# Substitutions in a minibinder against a Tox-PL-2 domain-containing protein

A helical leucine stands out on the surface of the target, a Tox-PL-2 domain-containing protein, where both helices of a 69-residue minibinder meet it. All structures and changes in binding described here come from computation, not measurement.

Target sequence: MDQIDQQELRQQITSIASRFGDFECEPCADAIEKFLRQQGISGKRIKLYTGSALGLYGNIFHDGLERNISTNGRHQGVIVELDGQEIVFDNIHHEGVERTKWLLNFHCSALDMGGSFHRTEITF

Starting binder: MSPGEREALRKDLVKRAKEVQGKVLAAQAALLKGLISDATDKEDSKRNHSAARAIMKEAKDNGLTKEEV

Predicted starting complex, target first:
């Protein structure tokens, strides 16, 4: 896919993601995946889990936006390769963020205790 | 283990359990207060989320484990 096609693809995914807001990570990811499958474009579903949906670990905080973005310890997005980089789109980052920077935005109490997010990536 | 050593161990275990409970409750209260203010009071939200992190970092520095919390 050439650079112009990738710019158009990014705009199309951004338009889809923009329909979703806070606490709508799954429907957002579903819509993006559906679109990509319809276009014959491969991608990955990336899912984060704190280790518990309850108590201290139910909250995921976004450091850049300075607000909570999850109350069940889970968050997800869609990775698309654009210009040799893995870009993650979700209900928070409608225009996409490089995968490493995307991961760095999120905080939960497990991190304070020396742990990390459980992460799964599923190719579609 | 002597009776005196057993009693000292029991007291240490009770003290640790109380420390864990206190930290967990304080952090949970701060997280809930932050969540409640996320939409309406950004400064209160930031204060409470920061307080929860500080409590959890102190717990880790005092040797509490992720599993105890």
């Amino acid at each position: 896919m050439d650079q112009i096609d990738q710019q158009e693809l990014r705009q199309q995914i951004t338009s889809i993601a923009s329909r979703f807001g806070d606490f709508e990570c799954e429907p957002c990811a579903d819509a993006i995946e559906k679109f990509l499958r319809q276009q014959g474009i491969s991608g990955k579903r990336i899912k984060l889990y704190t280790g518990s949906a309850l108590g201290l670990y139910g909250n995921i905080f976004h450091d850049g936006l300075e607000r909570n973005i999850s109350t069940n310890g889970r968050h997800q997005g869609v990775i698309v390769e654009l210009d040799g980089q893995e870009i993650v789109f979700d209900n928070i980052h409608h225009e996409g963020v490089e995968r490493t920077k995307w991961l760095l935005n999120f905080h939960c109490s497990a991190l304070d205790m020396g742990g990390s997010f459980h992460r799964t990536e599923i190719t579609f | 283990m002597s009776p005196g050593e057993r009693e000292a161990l029991r007291k240490d275990l009770v003290k640790r359990a109380k420390e864990v409970q206190g930290k967990v409750l304080a952090a949970q209260a701060a997280l809930l207060k932050g969540l409640i203010s996320d939409a309406t009071d950004k400064e209160d939200s930031k204060r409470n989320h920061s307080a929860a992190r500080a409590i959890m970092k102190e717990a880790k520095d005092n040797g509490l484990t992720k599993e105890e919390v």

That leucine, target Leu56, initially touches binder Val24, Gln28 and Leu31 in helix 1 and Met56 in helix 2. Elsewhere on helix 2, Lys46 and Arg53 form salt bridges with target Glu66 and Asp63, respectively. Each step makes a substitution in the reference, the best design so far. Residues belong to the binder unless marked as the target's.

1. The substitution p.Met56Lys is predicted to give a looser binder than the reference. Met56 in helix 2 lies against target Leu56, Ser109, Asp112 and Met113, whereas the lysine variant cannot be placed reliably. Despite the nearby aspartate, this partly hydrophobic patch seems to suit a nonpolar side chain better than a charged one.

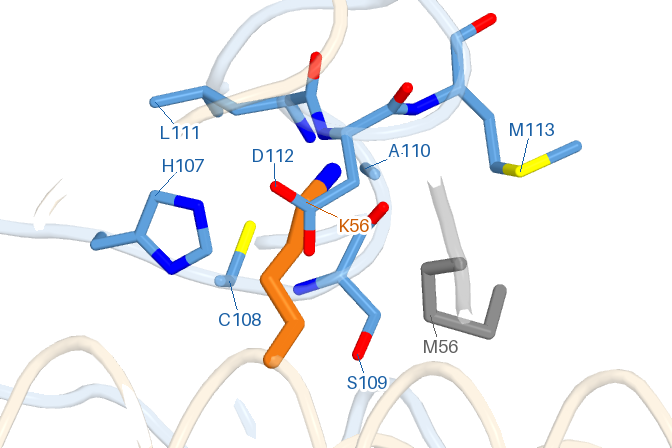
The p.Met56Lys variant is laid onto the reference pose, with the old side chain gray, the new one orange and target residues, including Ser109, Asp112 and Met113, blue. Only one of the repeated predictions is pictured each time, with dashes for its possible hydrogen bonds; a bond that most other predictions lack is treated as absent in the text.

2. The p.Arg53Ile variant is expected to bind less strongly. Arg53 in helix 2 pairs with target Asp63 and rests against target His107. Isoleucine has neither the charge nor the reach for that salt bridge, which may explain why no dependable binding mode emerges.

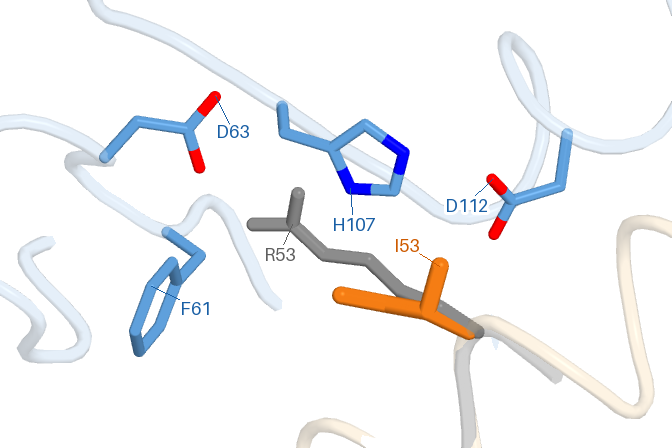
Here p.Arg53Ile is overlaid on the reference pose beside target Asp63 and His107.

3. The substitution p.Arg53Asn is a predicted loss for binding. Asparagine can form hydrogen bonds, but it is short and neutral, and the binder's placement is again uncertain. Together, the replacements suggest that polarity alone cannot stand in for a long, positive side chain reaching target Asp63.

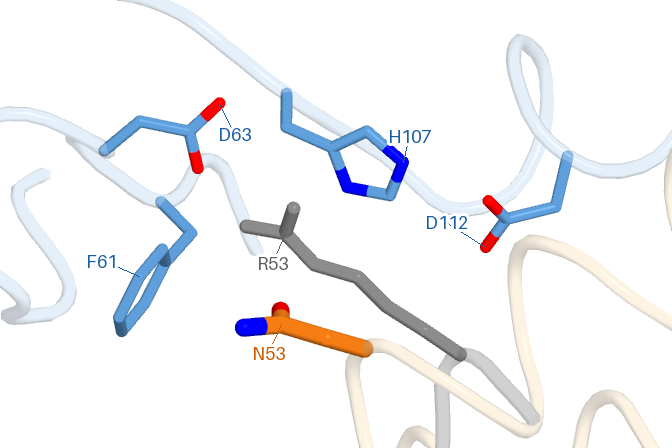
An overlay places p.Arg53Asn on the reference pose near target Phe61, Asp63, His107 and Asp112.

4. With p.Leu64Gln, binding is expected to deteriorate. Leu64, in the loop after helix 2, only grazes target Met113, yet the glutamine variant finds no convincing pose. So faint a contact does not explain the loss.

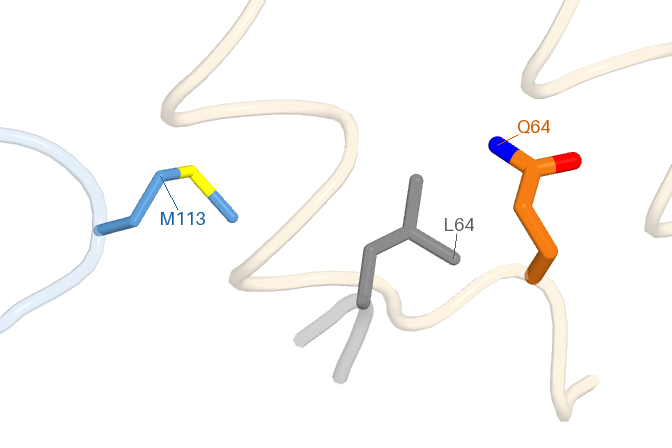
The reference pose carries an overlay of p.Leu64Gln beside target Met113.

5. The computed outcome for p.Met56Asp, compared with the reference, is a loss. The methionine contacts with target Leu56, Ser109, Asp112 and Met113 give way to an uncertain complex. Aspartate may repel target Asp112, but since lysine also loses here, the simpler inference is that nonpolar packing matters. The starting design remains the reference.

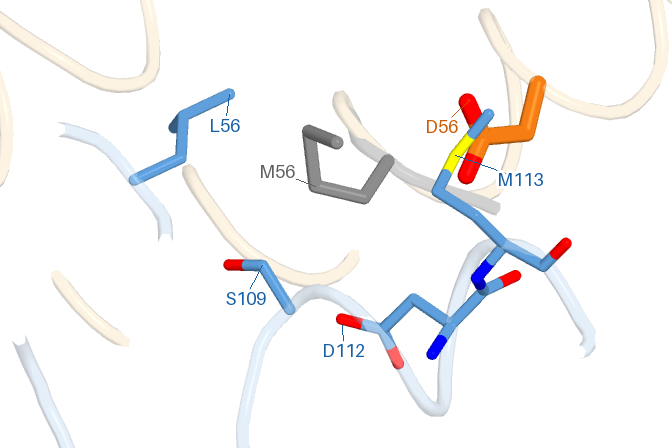
Target Leu56, Ser109, Asp112 and Met113 surround p.Met56Asp, laid onto the reference pose.

6. Carrying p.Val69Phe, the binder is predicted to hold the target far more tightly. Val69, at the end of the terminal loop, merely brushes target Leu56, Tyr57 and Met113, while phenylalanine settles against that methionine, a commonly favorable pairing of ring and sulfur. The binder also shifts: Val24, Gln28 and Leu31 leave target Leu56, Ala29 and Lys33 take their place, and Lys33 reaches target Gly55. The gain may reflect both the ring and the rearrangement. This variant becomes the reference.

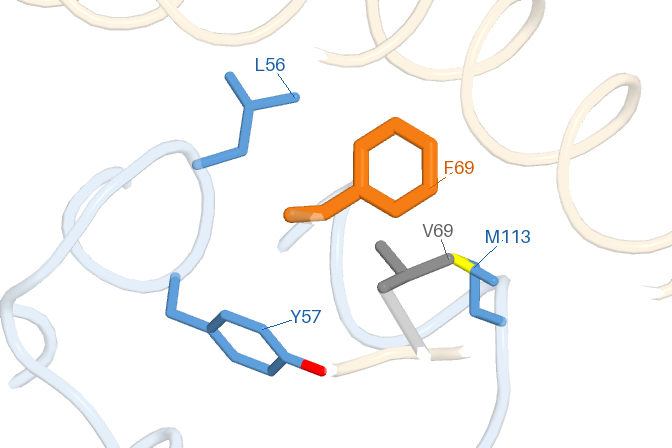
The substitution p.Val69Phe appears with target Leu56, Tyr57 and Met113.

7. The substitution p.Lys33Asp is predicted to make the binder far looser than the reference. Lys33 in helix 1 hydrogen-bonds to the backbone of target Ala53 and lies along target Gly55 and Leu56. Aspartate keeps only the glycine contact and adds a hydrogen bond to target Asn59. Meanwhile, Ser37 loses its own bond to that asparagine, and Lys66 leaves target Met113. A short carboxylate apparently cannot replace lysine's long stem and hydrogen-bond donor.

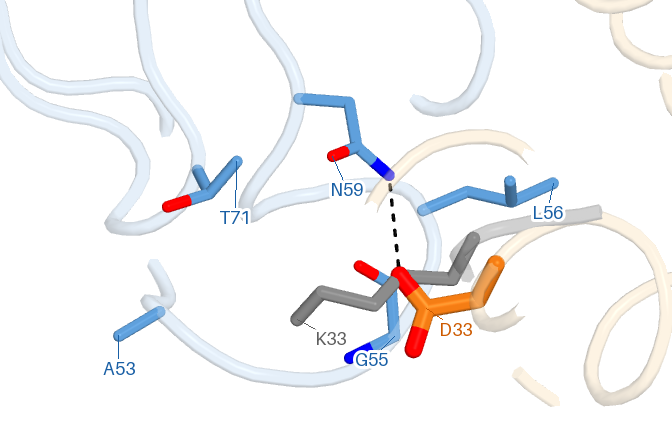
Target Ala53, Gly55, Leu56 and Asn59 are drawn around p.Lys33Asp.

8. The p.Lys33Glu variant is expected to bind much less strongly. Glutamate is longer than aspartate but still cannot donate a hydrogen bond to the backbone of target Ala53, and the variant has no well-defined pose. Added length does not seem to compensate for an acidic tip.

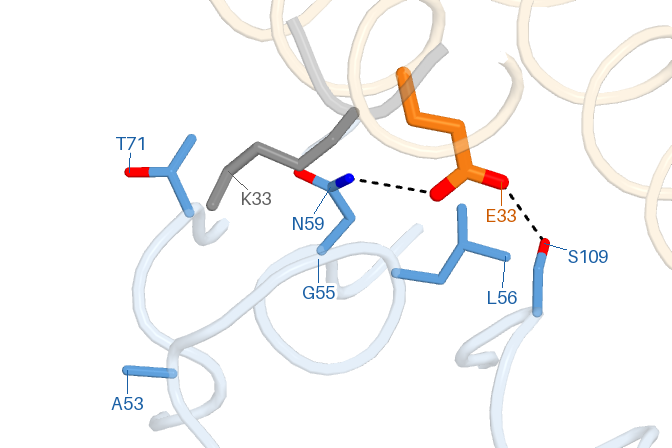
The view of p.Lys33Glu includes target Ala53, Gly55, Leu56 and Asn59.

9. The substitution p.Gln28Lys is a modelled loss for binding. Neither side chain at this helix 1 position touches the target consistently. Elsewhere, Leu32 gains contact with target Leu56, Arg53 with target Asp112, and Met56 with target Tyr57, while Lys33 parts from target Leu56, Ser37 from target Asn59, and Met56 from target Ala110. The effect appears indirect, and these exchanges do not clearly explain it.

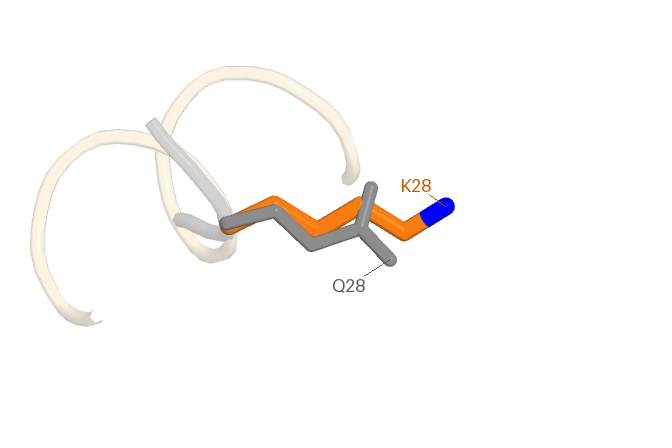
The substitution p.Gln28Lys is shown with no target residue close enough to draw.

10. With p.Ile36Leu, predicted binding deteriorates sharply. Ile36, in the loop between the helices, sits against target Asn59 and Asn68, but its isomer leaves the complex poorly defined. Because size and hydrophobicity hardly change, the position of the side-chain branch probably matters, either for fit or for the loop's shape.

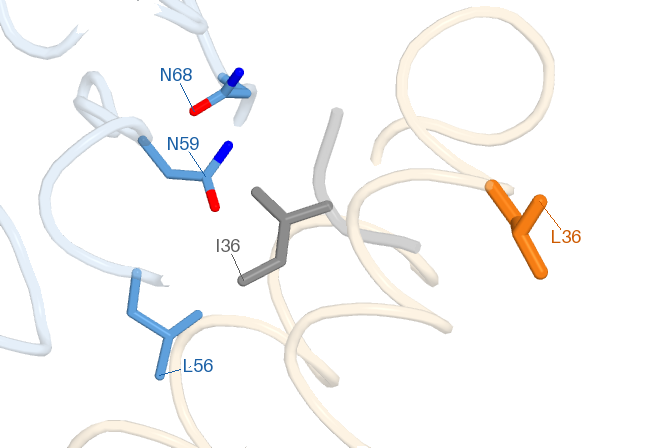
Here p.Ile36Leu is superimposed on the reference pose with target Leu56, Asn59 and Asn68.

11. The computed outcome for p.Leu9Ile, set against the reference, is a large gain. Neither residue at this helix 1 position keeps contact with the target, yet the binder moves. Ala17 and Val20 now meet target Leu56 and Gln21 meets target Gly55, while Ala29 and Lys33 give up their contacts with that patch. Altered packing within the binder could be responsible, although the contacts do not reveal the cause. The reference is now p.Leu9Ile + p.Val69Phe.

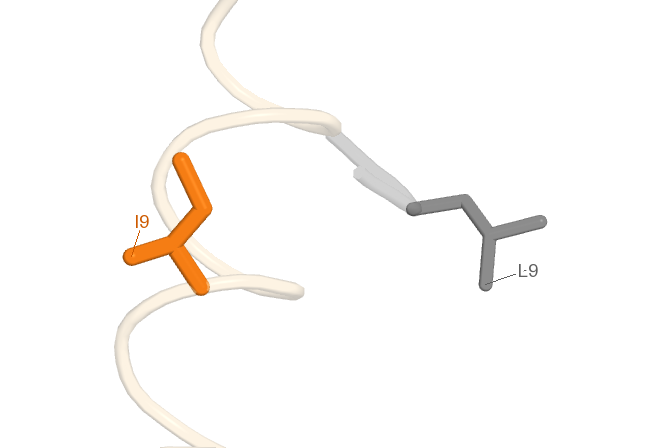
For p.Leu9Ile, the old binder is laid onto the new pose, with no target residue near enough to show.

12. Carrying p.Asp41Trp, the binder is predicted to hold the target about as tightly as the reference does. Asp41 in helix 2 forms a salt bridge with target Arg67. Tryptophan instead lies against target Phe23, Arg67 and Asn68 and hydrogen-bonds to that asparagine's backbone, while Gln21 gains a bond to the backbone of target Gly55. Asp38 loses its packing and salt bridge with target Arg67 but also escapes the like charge of target Asp22. Gains and losses seem to cancel, and the substitution is not kept.

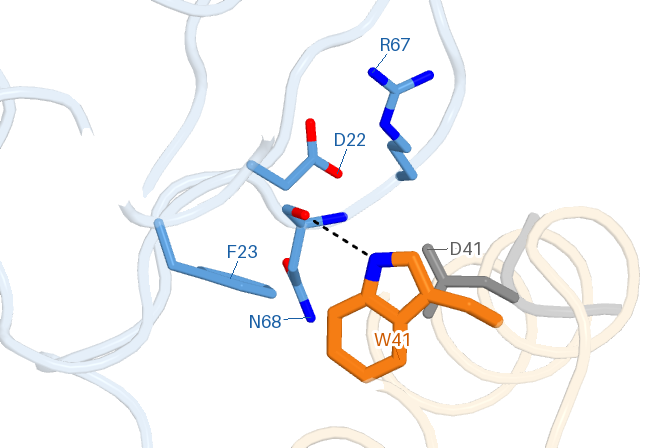
Target Asp22, Phe23, Arg67 and Asn68 frame p.Asp41Trp.

13. The substitution p.Lys42Arg leaves predicted binding on par with the reference. Either residue at this helix 2 position touches target Glu66 and Arg67 and forms a salt bridge with the glutamate. Both long, positive side chains appear to serve, and lysine stays.

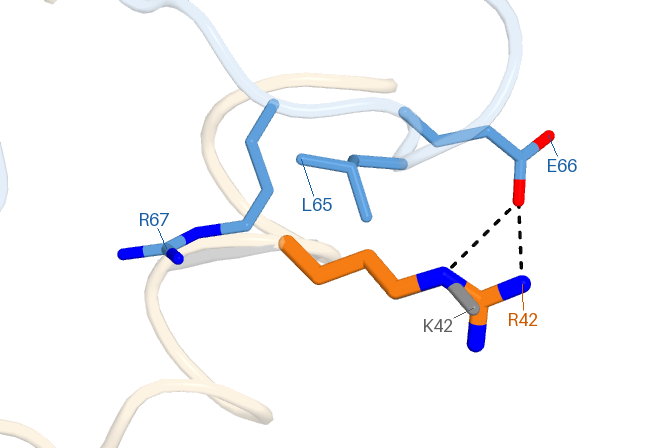
The substitution p.Lys42Arg is drawn beside target Leu65, Glu66 and Arg67.

14. The p.Asp41Asn variant is expected to bind about as strongly as the reference. The neutral amide reduces the salt bridge with target Arg67 to a glancing contact, and Asp38 again loses both its pairing with that arginine and its proximity to target Asp22. As in step 12, the charge at position 41 looks dispensable. The reference is unchanged.

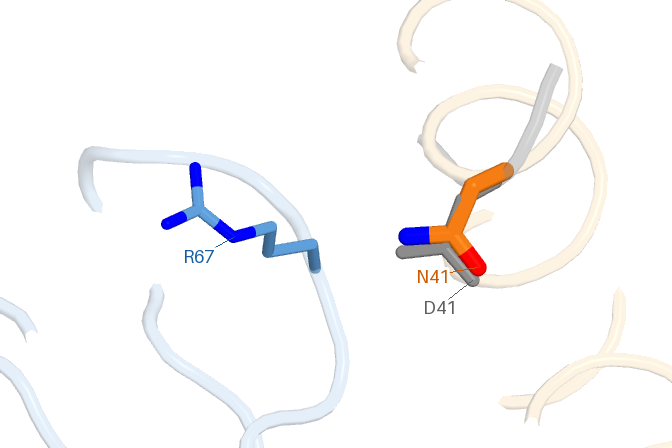
Target Arg67 is shown next to p.Asp41Asn.

15. The substitution p.His49Leu is a large predicted loss for binding. His49 in helix 2 contacts target Phe61 and His107, whereas leucine retains only the phenylalanine. The binder shifts, withdrawing Ala17, Val20 and Gln21 from the patch at target Gly55 and Leu56. Ala29 and Lys33 return there, the lysine bonding again to the backbone of target Ala53. Histidine's flat ring may hold the binder against the aromatic pair in a way that leucine cannot.

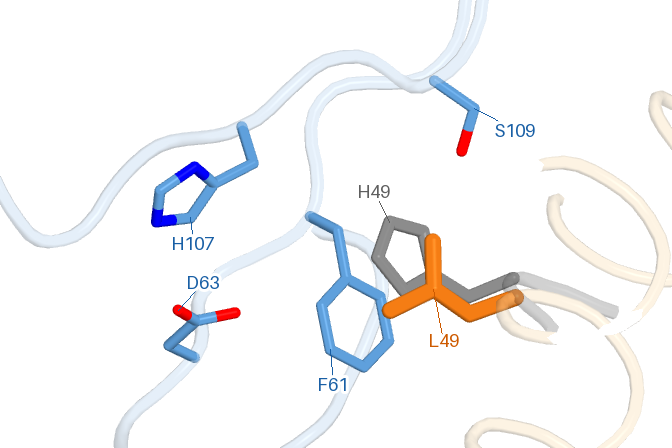
The view of p.His49Leu shows target Phe61, Asp63, His107 and Ser109.

16. With p.Ile55Leu, binding is expected to deteriorate greatly. Ile55 in helix 2 presses against target Leu56, and the leucine variant yields no trustworthy arrangement. Hydrophobicity alone seems insufficient: isoleucine's shape may be needed to fit the target or to support the binder's own packing.

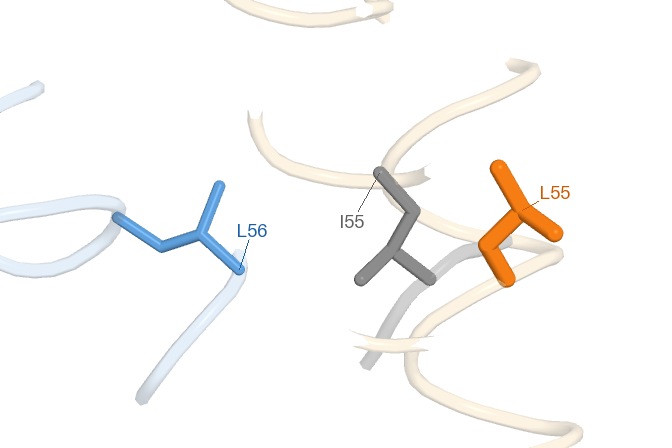
The substitution p.Ile55Leu appears beside target Leu56.

17. The modelled outcome for p.Lys46Tyr, relative to the reference, is essentially no change. Lys46 in helix 2 both touches target Glu66 and pairs with its charge, while tyrosine keeps only the packing. The salt bridge may be expendable because Lys42 also pairs with that glutamate. The substitution is not carried forward.

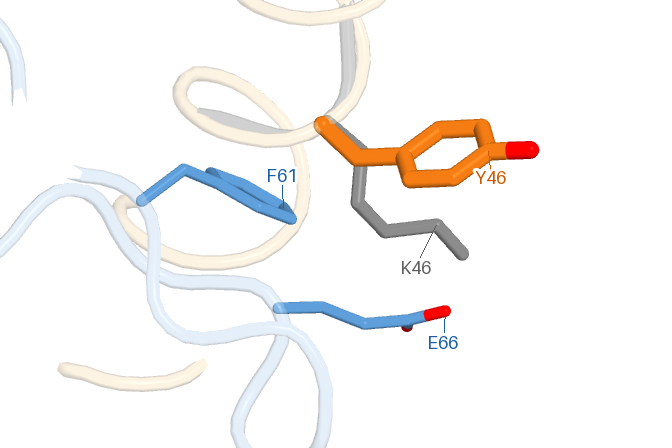
Target Phe61 and Glu66 accompany p.Lys46Tyr.

The best design overall is p.Leu9Ile + p.Val69Phe, which is predicted to bind far better than the starting binder and has a confidently modelled interface.

Final binder: MSPGEREAIRKDLVKRAKEVQGKVLAAQAALLKGLISDATDKEDSKRNHSAARAIMKEAKDNGLTKEEF

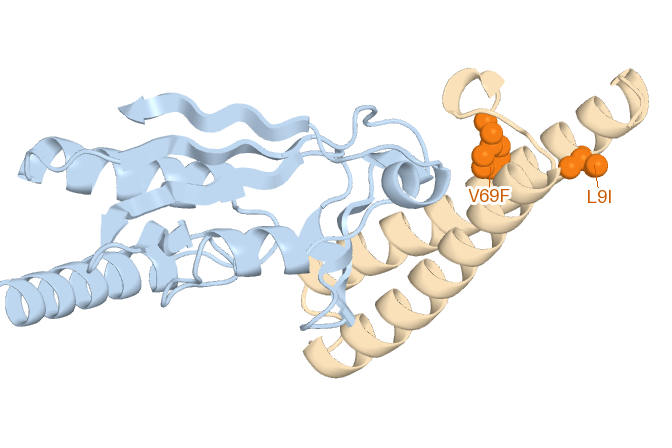
The final complex shows the target in pale blue and the binder in pale orange, with the side chains of p.Leu9Ile + p.Val69Phe as orange spheres.

The predictions favor a binder that surrounds target Leu56 with nonpolar side chains, here Ala17, Val20, Ala52 and Ile55, with isoleucine strongly preferred to leucine at position 55. They also favor an uncharged, hydrophobic Met56 against target Tyr57 and Met113, the His49 ring against target Phe61 and His107, and a long, positive Arg53, which pairs with target Asp63 at the start and target Asp112 at the end. Gln21, Gln28 and Ser45 add hydrogen bonds to target Asn59, Thr71 and the Asn68 backbone, respectively. Positions 41, 42 and 46, facing target Glu66 and Arg67, tolerate the substitutions tried.

Ile9 and Phe69 are favored although neither is among the final interface contacts, and each arrives with a shift in pose. The changes to avoid, on these predictions, are charge at position 56, shorter neutral residues at 53, and leucine at 49 or 55. In the earlier poses, acidic residues at 33, leucine at 36, lysine at 28 and glutamine at 64 are also disfavored.